User: The target is a SnoaL-like domain-containing protein from Mycobacteriaceae: MDLQIAVPNLDLETLSRRYAAAIDHRDTAALLSVFAVDATMHVEQPGQKPGHLNGHRELERIIGIVKRFARTAHVLGQALFQPDGDLADGEIYCTAHHFSTDTSGSARDLVMHIRYIDRYAIGEDRSWRIVHRSVCVDATEHRQVRADW

The starting minibinder has 72 residues: MKFFKVIEVNGYRISFARENGKVKVISIRIIDGKLNEEESLVFPISKEEYDEIMEEAKDDEDIFQLLFAFPH

Structure prediction before any mutation:
């Protein structure tokens, strides 16, 4: 594998930023816009069955799930991309916060430490899109926080 | 509080109550046979969304997936 020391391609990094913003804003159209129409997603979380989403119709379910939380904040970290012509691979770190209320009425934060393992393709419109995203949840934390939702 | 439905699936107890014309969903993780309220989540859903979930789900695992799976 030949990793380049590179400034990340702005278009590829922007896809992950748009994904994170779409999720946190509960914006279905914006979310789907970063994915190819037939894109796939695979999700692995500790202690849960792997999940699979195929195409835009299934991918929009993500918005329904994140709405279970009062707020979310997807904080992106370092990203590495390996372009190959009209294709590219990527790895992006994300610390995802999911804010909610517990049974005692206290504010909680479910923190997921995530790596996105992506494949991208440029489309006929010259726009890059995610064609596959693997969401690898490496660890979770449950925190008490102070908030008024 | 009165729950009209309670399920246990994937190591969670999920309880449903009617509140203010909506359905209140309460999820609490079960660790070693005990409820762990530090890993609990409380949120409302509309009656319409509740009905849609129950119509689509084939079993309790499906209910869990439709409520909680695939965050991100």
């Amino acid at each position: 594998m030949d990793l380049q020391i590179a400034v990340p391609n702005l278009d590829l990094e922007t896809l992950s930023r748009r994904y994170a913003a779409a999720i946190d804003h509960r914006d279905t159209a914006a979310l789907l816009s970063v994915f190819a129409v037939d894109a796939t997603m695979h999700v692995e979380q500790p202690g849960q069955k792997p999940g699979h989403l195929n195409g835009h119709r299934e991918l929009e379910r993500i918005i329904g799930i994140v709405k279970r939380f009062a707020r979310t904040a997807h904080v992106l970290g370092q990203a590495l991309f390996q372009p190959d012509g009209d294709l590219a691979d990527g790895e992006i770190y994300c610390t995802a916060h999911h804010f909610s209320t517990d049974t005692s009425g206290s504010a909680r934060d479910l923190v997921m430490h995530i790596r996105y393992i992506d494949r991208y393709a440029i489309g006929e419109d010259r726009s890059w899109r995610i064609v596959h995203r693997s969401v690898c949840v490496d660890a979770t934390e449950h925190r008490q926080v102070r908030a008024d939702w | 509080m009165k729950f009209f439905k309670v399920i246990e699936v994937n190591g969670y107890r999920i309880s449903f109550a009617r509140e203010n014309g909506k359905v209140k969903v309460i999820s609490i993780r079960i660790i070693d046979g005990k409820l762990n309220e530090e890993e609990s989540l409380v949120f409302p859903i509309s009656k319409e969304e509740y009905d849609e979930i129950m119509e689509e789900a084939k079993d309790d695992e499906d209910i869990f997936q439709l409520l909680f799976a695939f965050p991100h």

Where does it sit?

Reply: The binder's fourth strand pairs with target Thr101, its helices face target Arg61 and Arg68, and its C-terminal tail reaches target Leu53, Ile65, His98 and Met112. All structures here are model-generated, and binding effects are predicted from them rather than measured.

User: With that as the parent sequence, what does S40L/F70M do?

Reply: Predicted binding is sharply reduced. In the parent, binder Ser40 hydrogen-bonds to the backbone of target Thr103, and binder Phe70 rests against target Leu53. Leucine lacks serine's hydroxyl, but the design cannot be placed reliably, so the cause is uncertain.

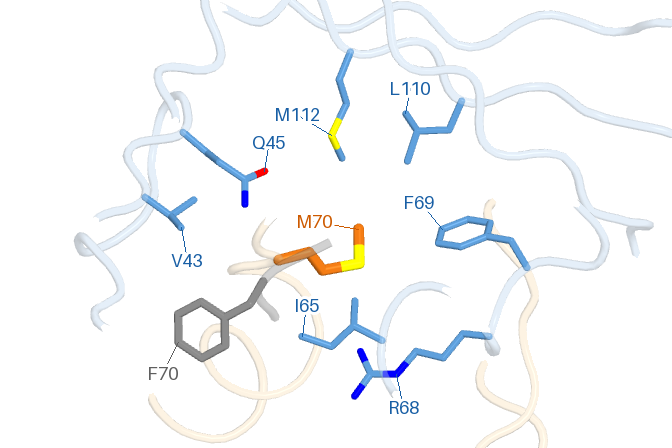
F70M near target Val43, Ile65 and Phe69, with the old side chain gray, the new one orange and target residues blue. Throughout, dashed lines are the polar contacts of just the one model drawn; the text follows the consensus of the predictions, so the two can differ.

User: And S40K/L67Q/A69N?

Reply: The predicted effect is strongly negative. The binder loses its Ser40 hydroxyl again, and polar side chains replace its Leu67, whose backbone bonds to target Arg68, and its Ala69, which grazes target Ile65. No dependable structure shows the new contacts.

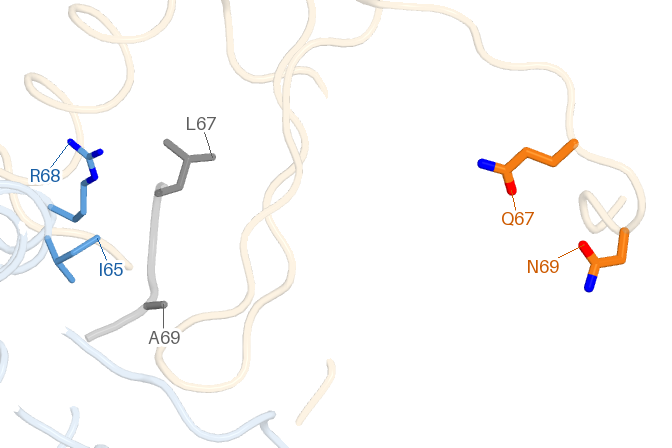
L67Q/A69N overlaid on the parent's pose, beside target Ile65 and Arg68.

User: What about F68I/A69M/P71R?

Reply: Predicted binding is greatly improved. Where binder Pro71 met target Ile65, Arg71 lies against target Phe69, His98 and Met112, and its backbone hydrogen-bonds to target His74 and His98. Binder Met69 reaches target Val43 and Gly51, while binder position 68 still only brushes target Ile65. Removing proline may free the tail to settle more fully, though no edit is isolated. This becomes the parent sequence.

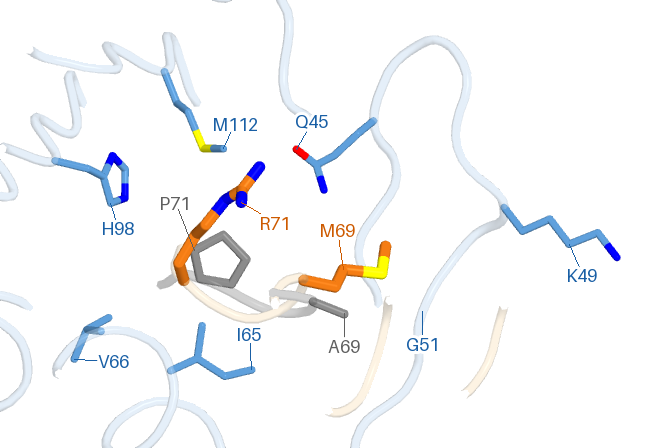
P71R/A69M among target Gly51, Ile65, His98 and Met112.

User: How does N10L/E39R/F70H fare?

Reply: Predicted binding is much reduced, with no reliable placement. In the parent, binder Asn10 touches target Gln48, binder Glu39 hydrogen-bonds to target His142, and binder Phe70 nestles among target Val43, Leu53 and Ile65. Histidine may be too polar for that patch.

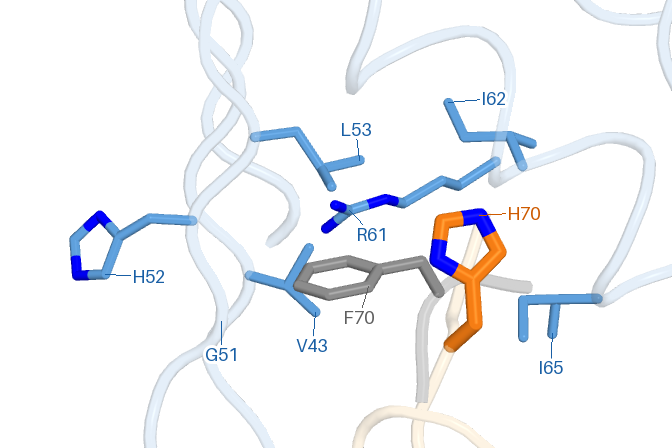
F70H beside target Val43, Leu53 and Ile65.

User: M69P/H72F?

Reply: This has a large negative predicted effect. Binder residue 69 moves from target Val43 and Gly51 to target Ile65, Arg68 and Phe69. Binder residue 72 trades its backbone bond with target Tyr19 for one with His74, and takes up target Leu53 and Ile65, perhaps competing with binder Phe70.

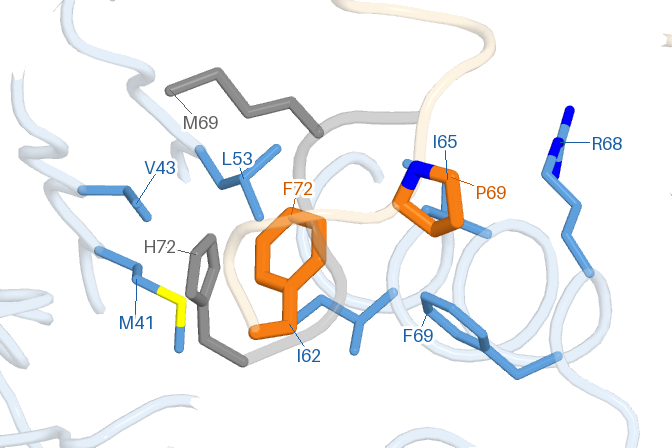
H72F/M69P near target Leu53, Ile65 and Phe69.

User: What happens with I68M/F70T?

Reply: Predicted binding is greatly reduced. Binder Met68 skims target Ile65 as isoleucine did, but binder Thr70 keeps only Ile65 of the ring's target partners. Threonine is probably too small to span the patch.

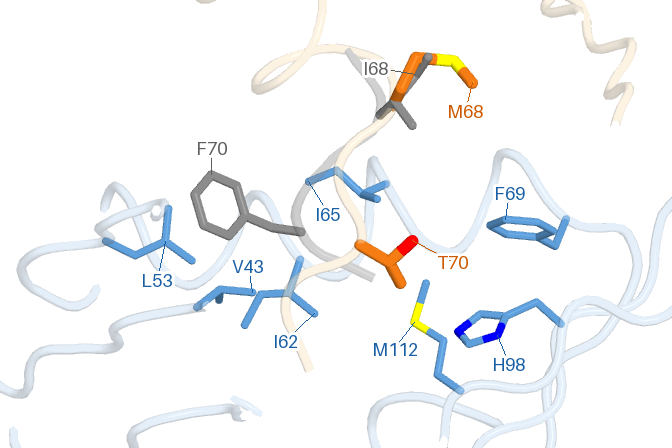
F70T/I68M with target Val43, Leu53 and Ile65.

User: And E61Y/F70V/R71M?

Reply: The predicted effect is negative. Two binder positions roughly swap places: Val70 goes to target Phe69, His98 and Met112, and Met71 to target Val43 and Leu53, giving up the backbone bonds to target His74 and His98. A new bond from binder Tyr61 to the target Lys49 backbone does not compensate.

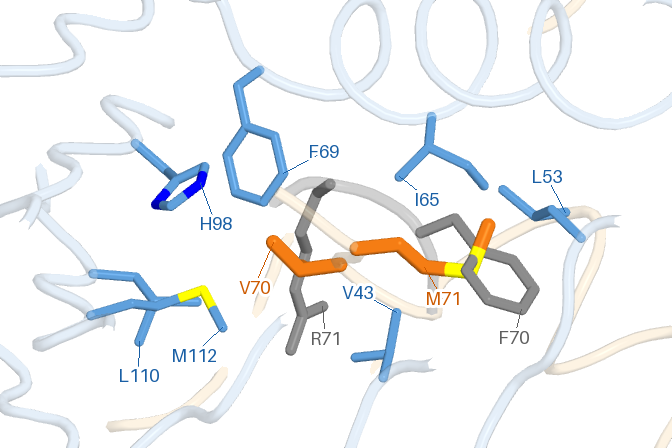
R71M/F70V among target Val43, Leu53, Phe69 and His98.

User: E38S/F70D/H72F?

Reply: Predicted binding is reduced. Binder Asp70 leaves the hydrophobic patch for target Phe69 and Met112, and binder Phe72 moves onto target Leu53 and Ile65, possibly as a partial substitute. Binder Ser38 hardly reaches target Arg108, which the glutamate leaned on.

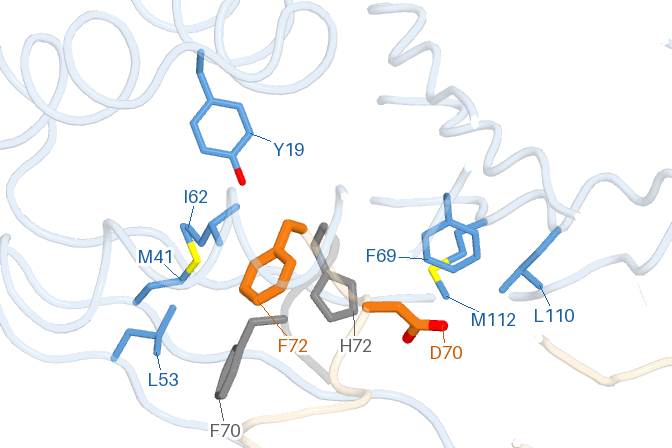
H72F/F70D near target Tyr19, Leu53 and Met112.

User: What does E37R/E49D do?

Reply: Its predicted effect is strongly negative. The parent's Glu37 hydrogen-bonds to target Thr103, and its Glu49 forms a salt bridge with target Arg68. Reversing one charge and shortening the other side chain could disturb both, but the modelled arrangement is too uncertain to tell.

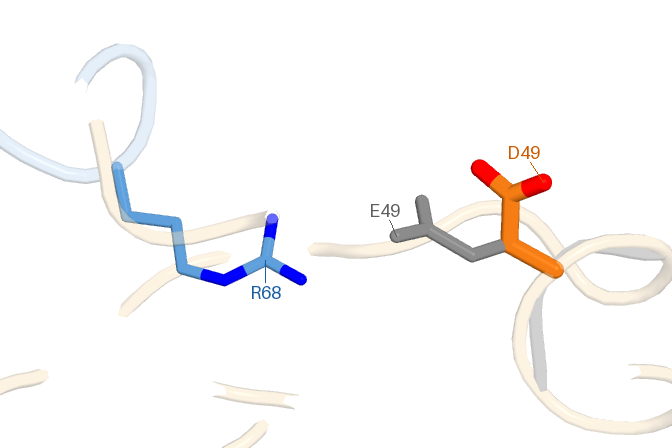
E49D superimposed on the parent's pose, beside target Arg68.

User: And E49Q/L66M?

Reply: Predicted binding is sharply reduced. The binder's neutral Gln49 loses the salt bridge to target Arg68, and its Met66 only grazes target Arg61, where leucine sat snugly. The lost charge is a plausible cause, though the edits are not separated.

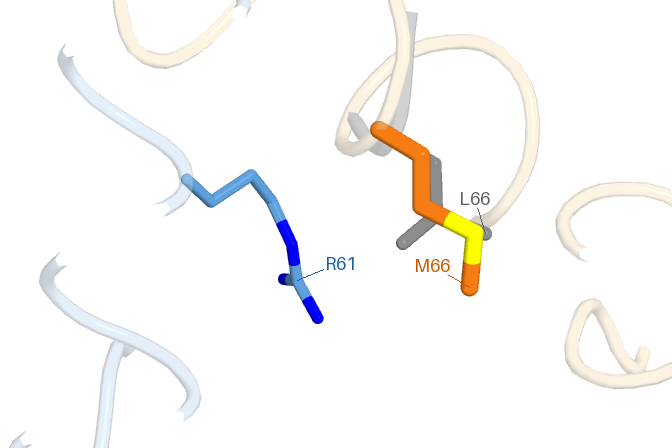
L66M next to target Arg61.

User: How about E37Y/F70I/R71L?

Reply: The predicted effect is large and negative. Binder positions 70 and 71 exchange sites again, and Leu71 lacks the backbone bonds to target His74 and His98. Binder Tyr37 also loses the glutamate's bond to target Thr103.

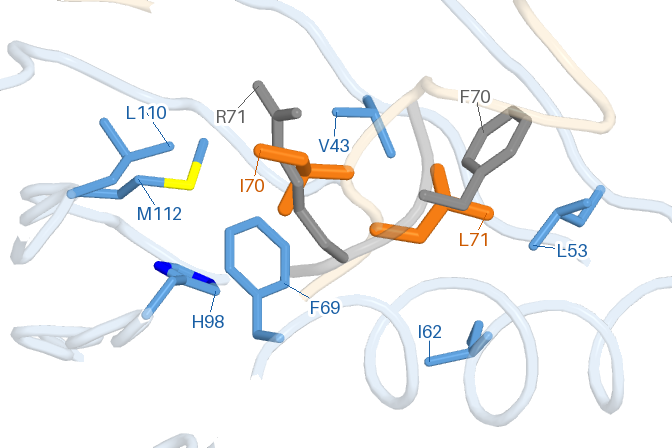
F70I/R71L among target Val43, Leu53, His98 and Met112.

User: E61W/L67Q/F70Q?

Reply: Predicted binding is much reduced, and no trustworthy complex emerges. Bulky tryptophan replaces binder Glu61 beside target Lys49, while glutamines replace binder Leu67 and Phe70. An amide probably suits the patch around target Leu53 poorly.

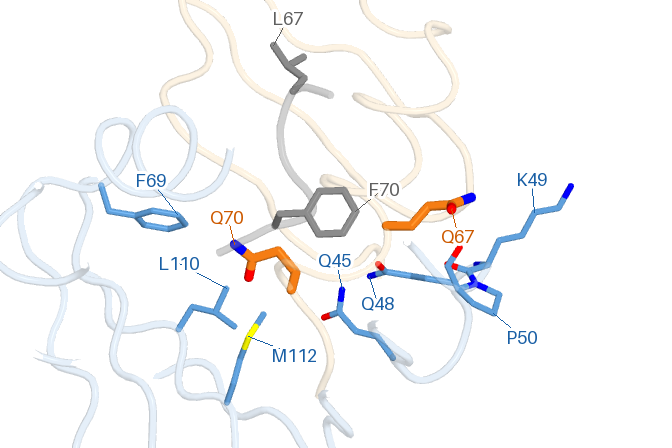
F70Q/L67Q overlaid on the parent's pose, near target Gln45, Pro50 and Phe69.

User: What comes of N10D/E38D/L67F?

Reply: A strongly negative effect is predicted. Binder Asp38 gains a salt bridge to target Arg108, and binder Phe67 keeps the backbone bond to target Arg68. Binder Asp10 loosens from target Gln48, and binder Gln65 loses its bond to target Pro50. These mixed changes do not explain so large a drop.

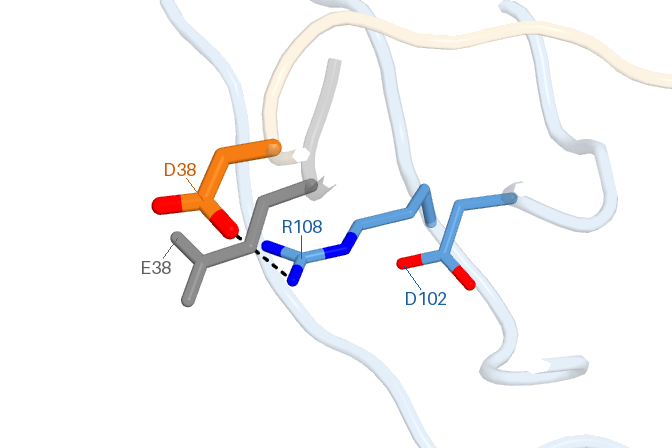
E38D with target Asp102 and Arg108.

User: And V42H/F64T/F70L?

Reply: Predicted binding is greatly reduced. The parent's Val42 contacts target Thr103, its Phe64 target Gln48, and its Phe70 the hydrophobic patch. Losing both rings may weaken packing, but the design's position is unresolved.

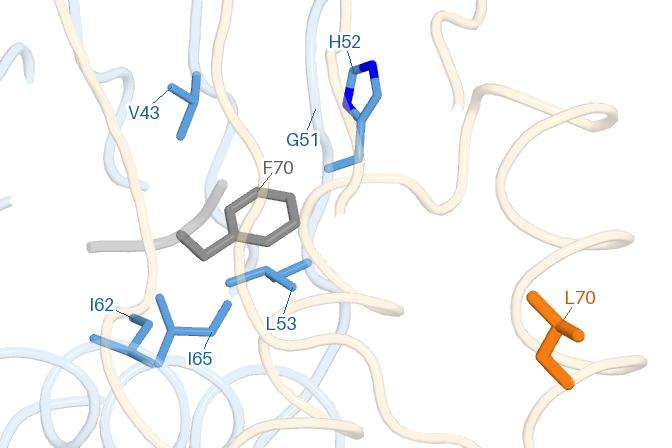
F70L placed on the parent's pose, near target Val43, Leu53 and Ile65.

User: E37L/I68F/M69L?

Reply: The predicted effect is strongly negative. Binder Leu37 cannot make the glutamate's hydrogen bond to target Thr103. Binder Leu69 retains target Val43 and Gly51, and binder Phe68 stays peripheral, yet binder Arg71 no longer packs against target His98. Either loss could contribute.

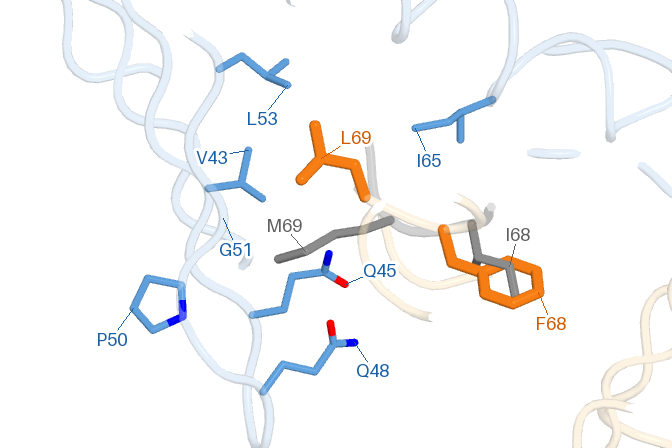
M69L/I68F beside target Val43, Gln45, Gly51 and Ile65.

User: What about S27L/L41M?

Reply: Predicted binding is improved. Binder Leu41 touched target Phe69, and the longer, flexible Met41 adds target Arg68 and Ser100. Binder Val42 regains backbone pairing with target Thr101, and binder Ser40 gains a bond to target Thr103. Binder position 27 has no lasting target contact before or after, although an indirect contribution is possible. This design is now the parent sequence.

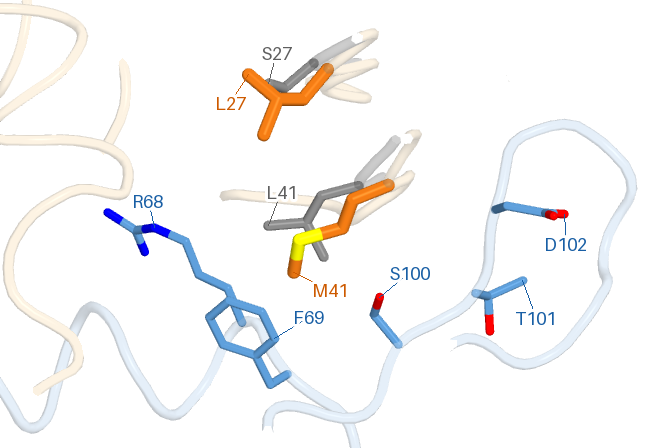
L41M/S27L with target Arg68, Phe69 and Ser100.

User: And V42W/L67W/H72W?

Reply: Predicted binding is sharply reduced. Binder Trp42 loses the strand pairing with target Thr101, and binder Trp72 the backbone bond to target Tyr19. Binder Trp67 meets target Arg61, whose salt bridge with binder Glu56 disappears. The tryptophans may be too bulky for the parent's fit.

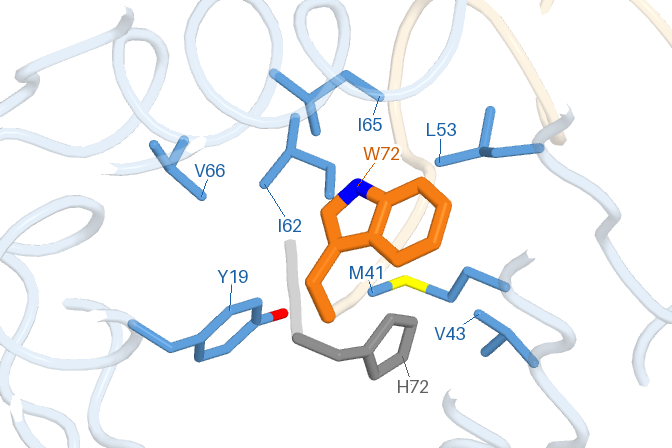
H72W among target Tyr19, Val43, Leu53 and Ile62.

User: How does E38D/I45E/F70A fare?

Reply: The predicted effect is large and negative. Binder Asp38 and Glu45 form new salt bridges with target Arg108 and Arg68 respectively, but binder Glu49 loses its own. Binder Ala70 merely brushes target Ile65, suggesting that added charge pairs cannot replace the ring's packing.

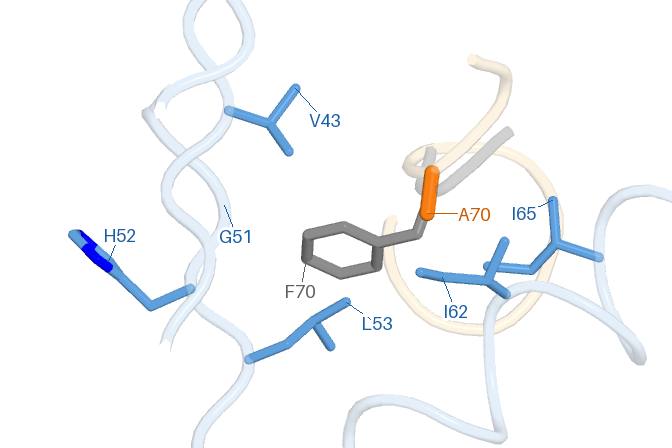
F70A beside target Val43, Leu53 and Ile65.

User: Which design is best overall?

Reply: The one carrying S27L/L41M/F68I/A69M/P71R, with predicted binding greatly improved over the start: MKFFKVIEVNGYRISFARENGKVKVILIRIIDGKLNEEESMVFPISKEEYDEIMEEAKDDEDIFQLLIMFRH

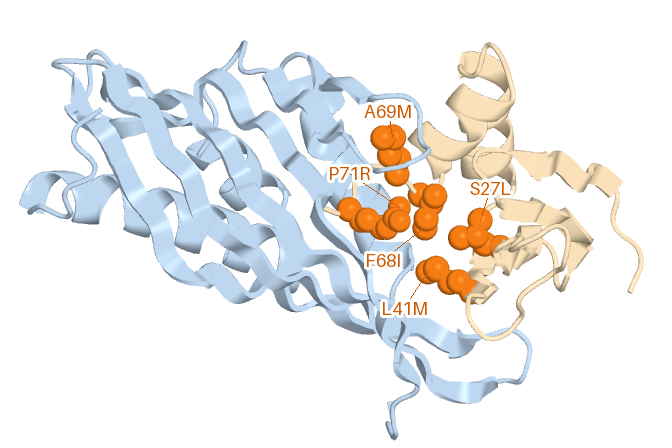
The whole final complex, with the target pale blue, the binder pale orange and side chains that differ from the start as orange spheres.

User: So what does this target want from a binder?

Reply: The predictions favor a closely fitted binder tail: flexible, nonpolar Met69 against target Val43 and Gly51, aromatic Phe70 on target Val43, Leu53 and Ile65, and long Arg71 along target Phe69, His98 and Met112. Backbone bonds from binder Arg71 and His72 appear to hold it in place. Elsewhere in the binder, they favor Met41 reaching across target Phe69, compact Val42 pairing with target Thr101, polar Glu37 and Ser40 by target Thr103, and acidic Glu49 and Glu56 opposite target Arg68 and Arg61.

They disfavor smaller or polar replacements for binder Phe70, large hydrophobic rings at binder position 72, and giving up binder Glu37 or Glu49. Because every design combines edits, these preferences for individual positions remain inferences.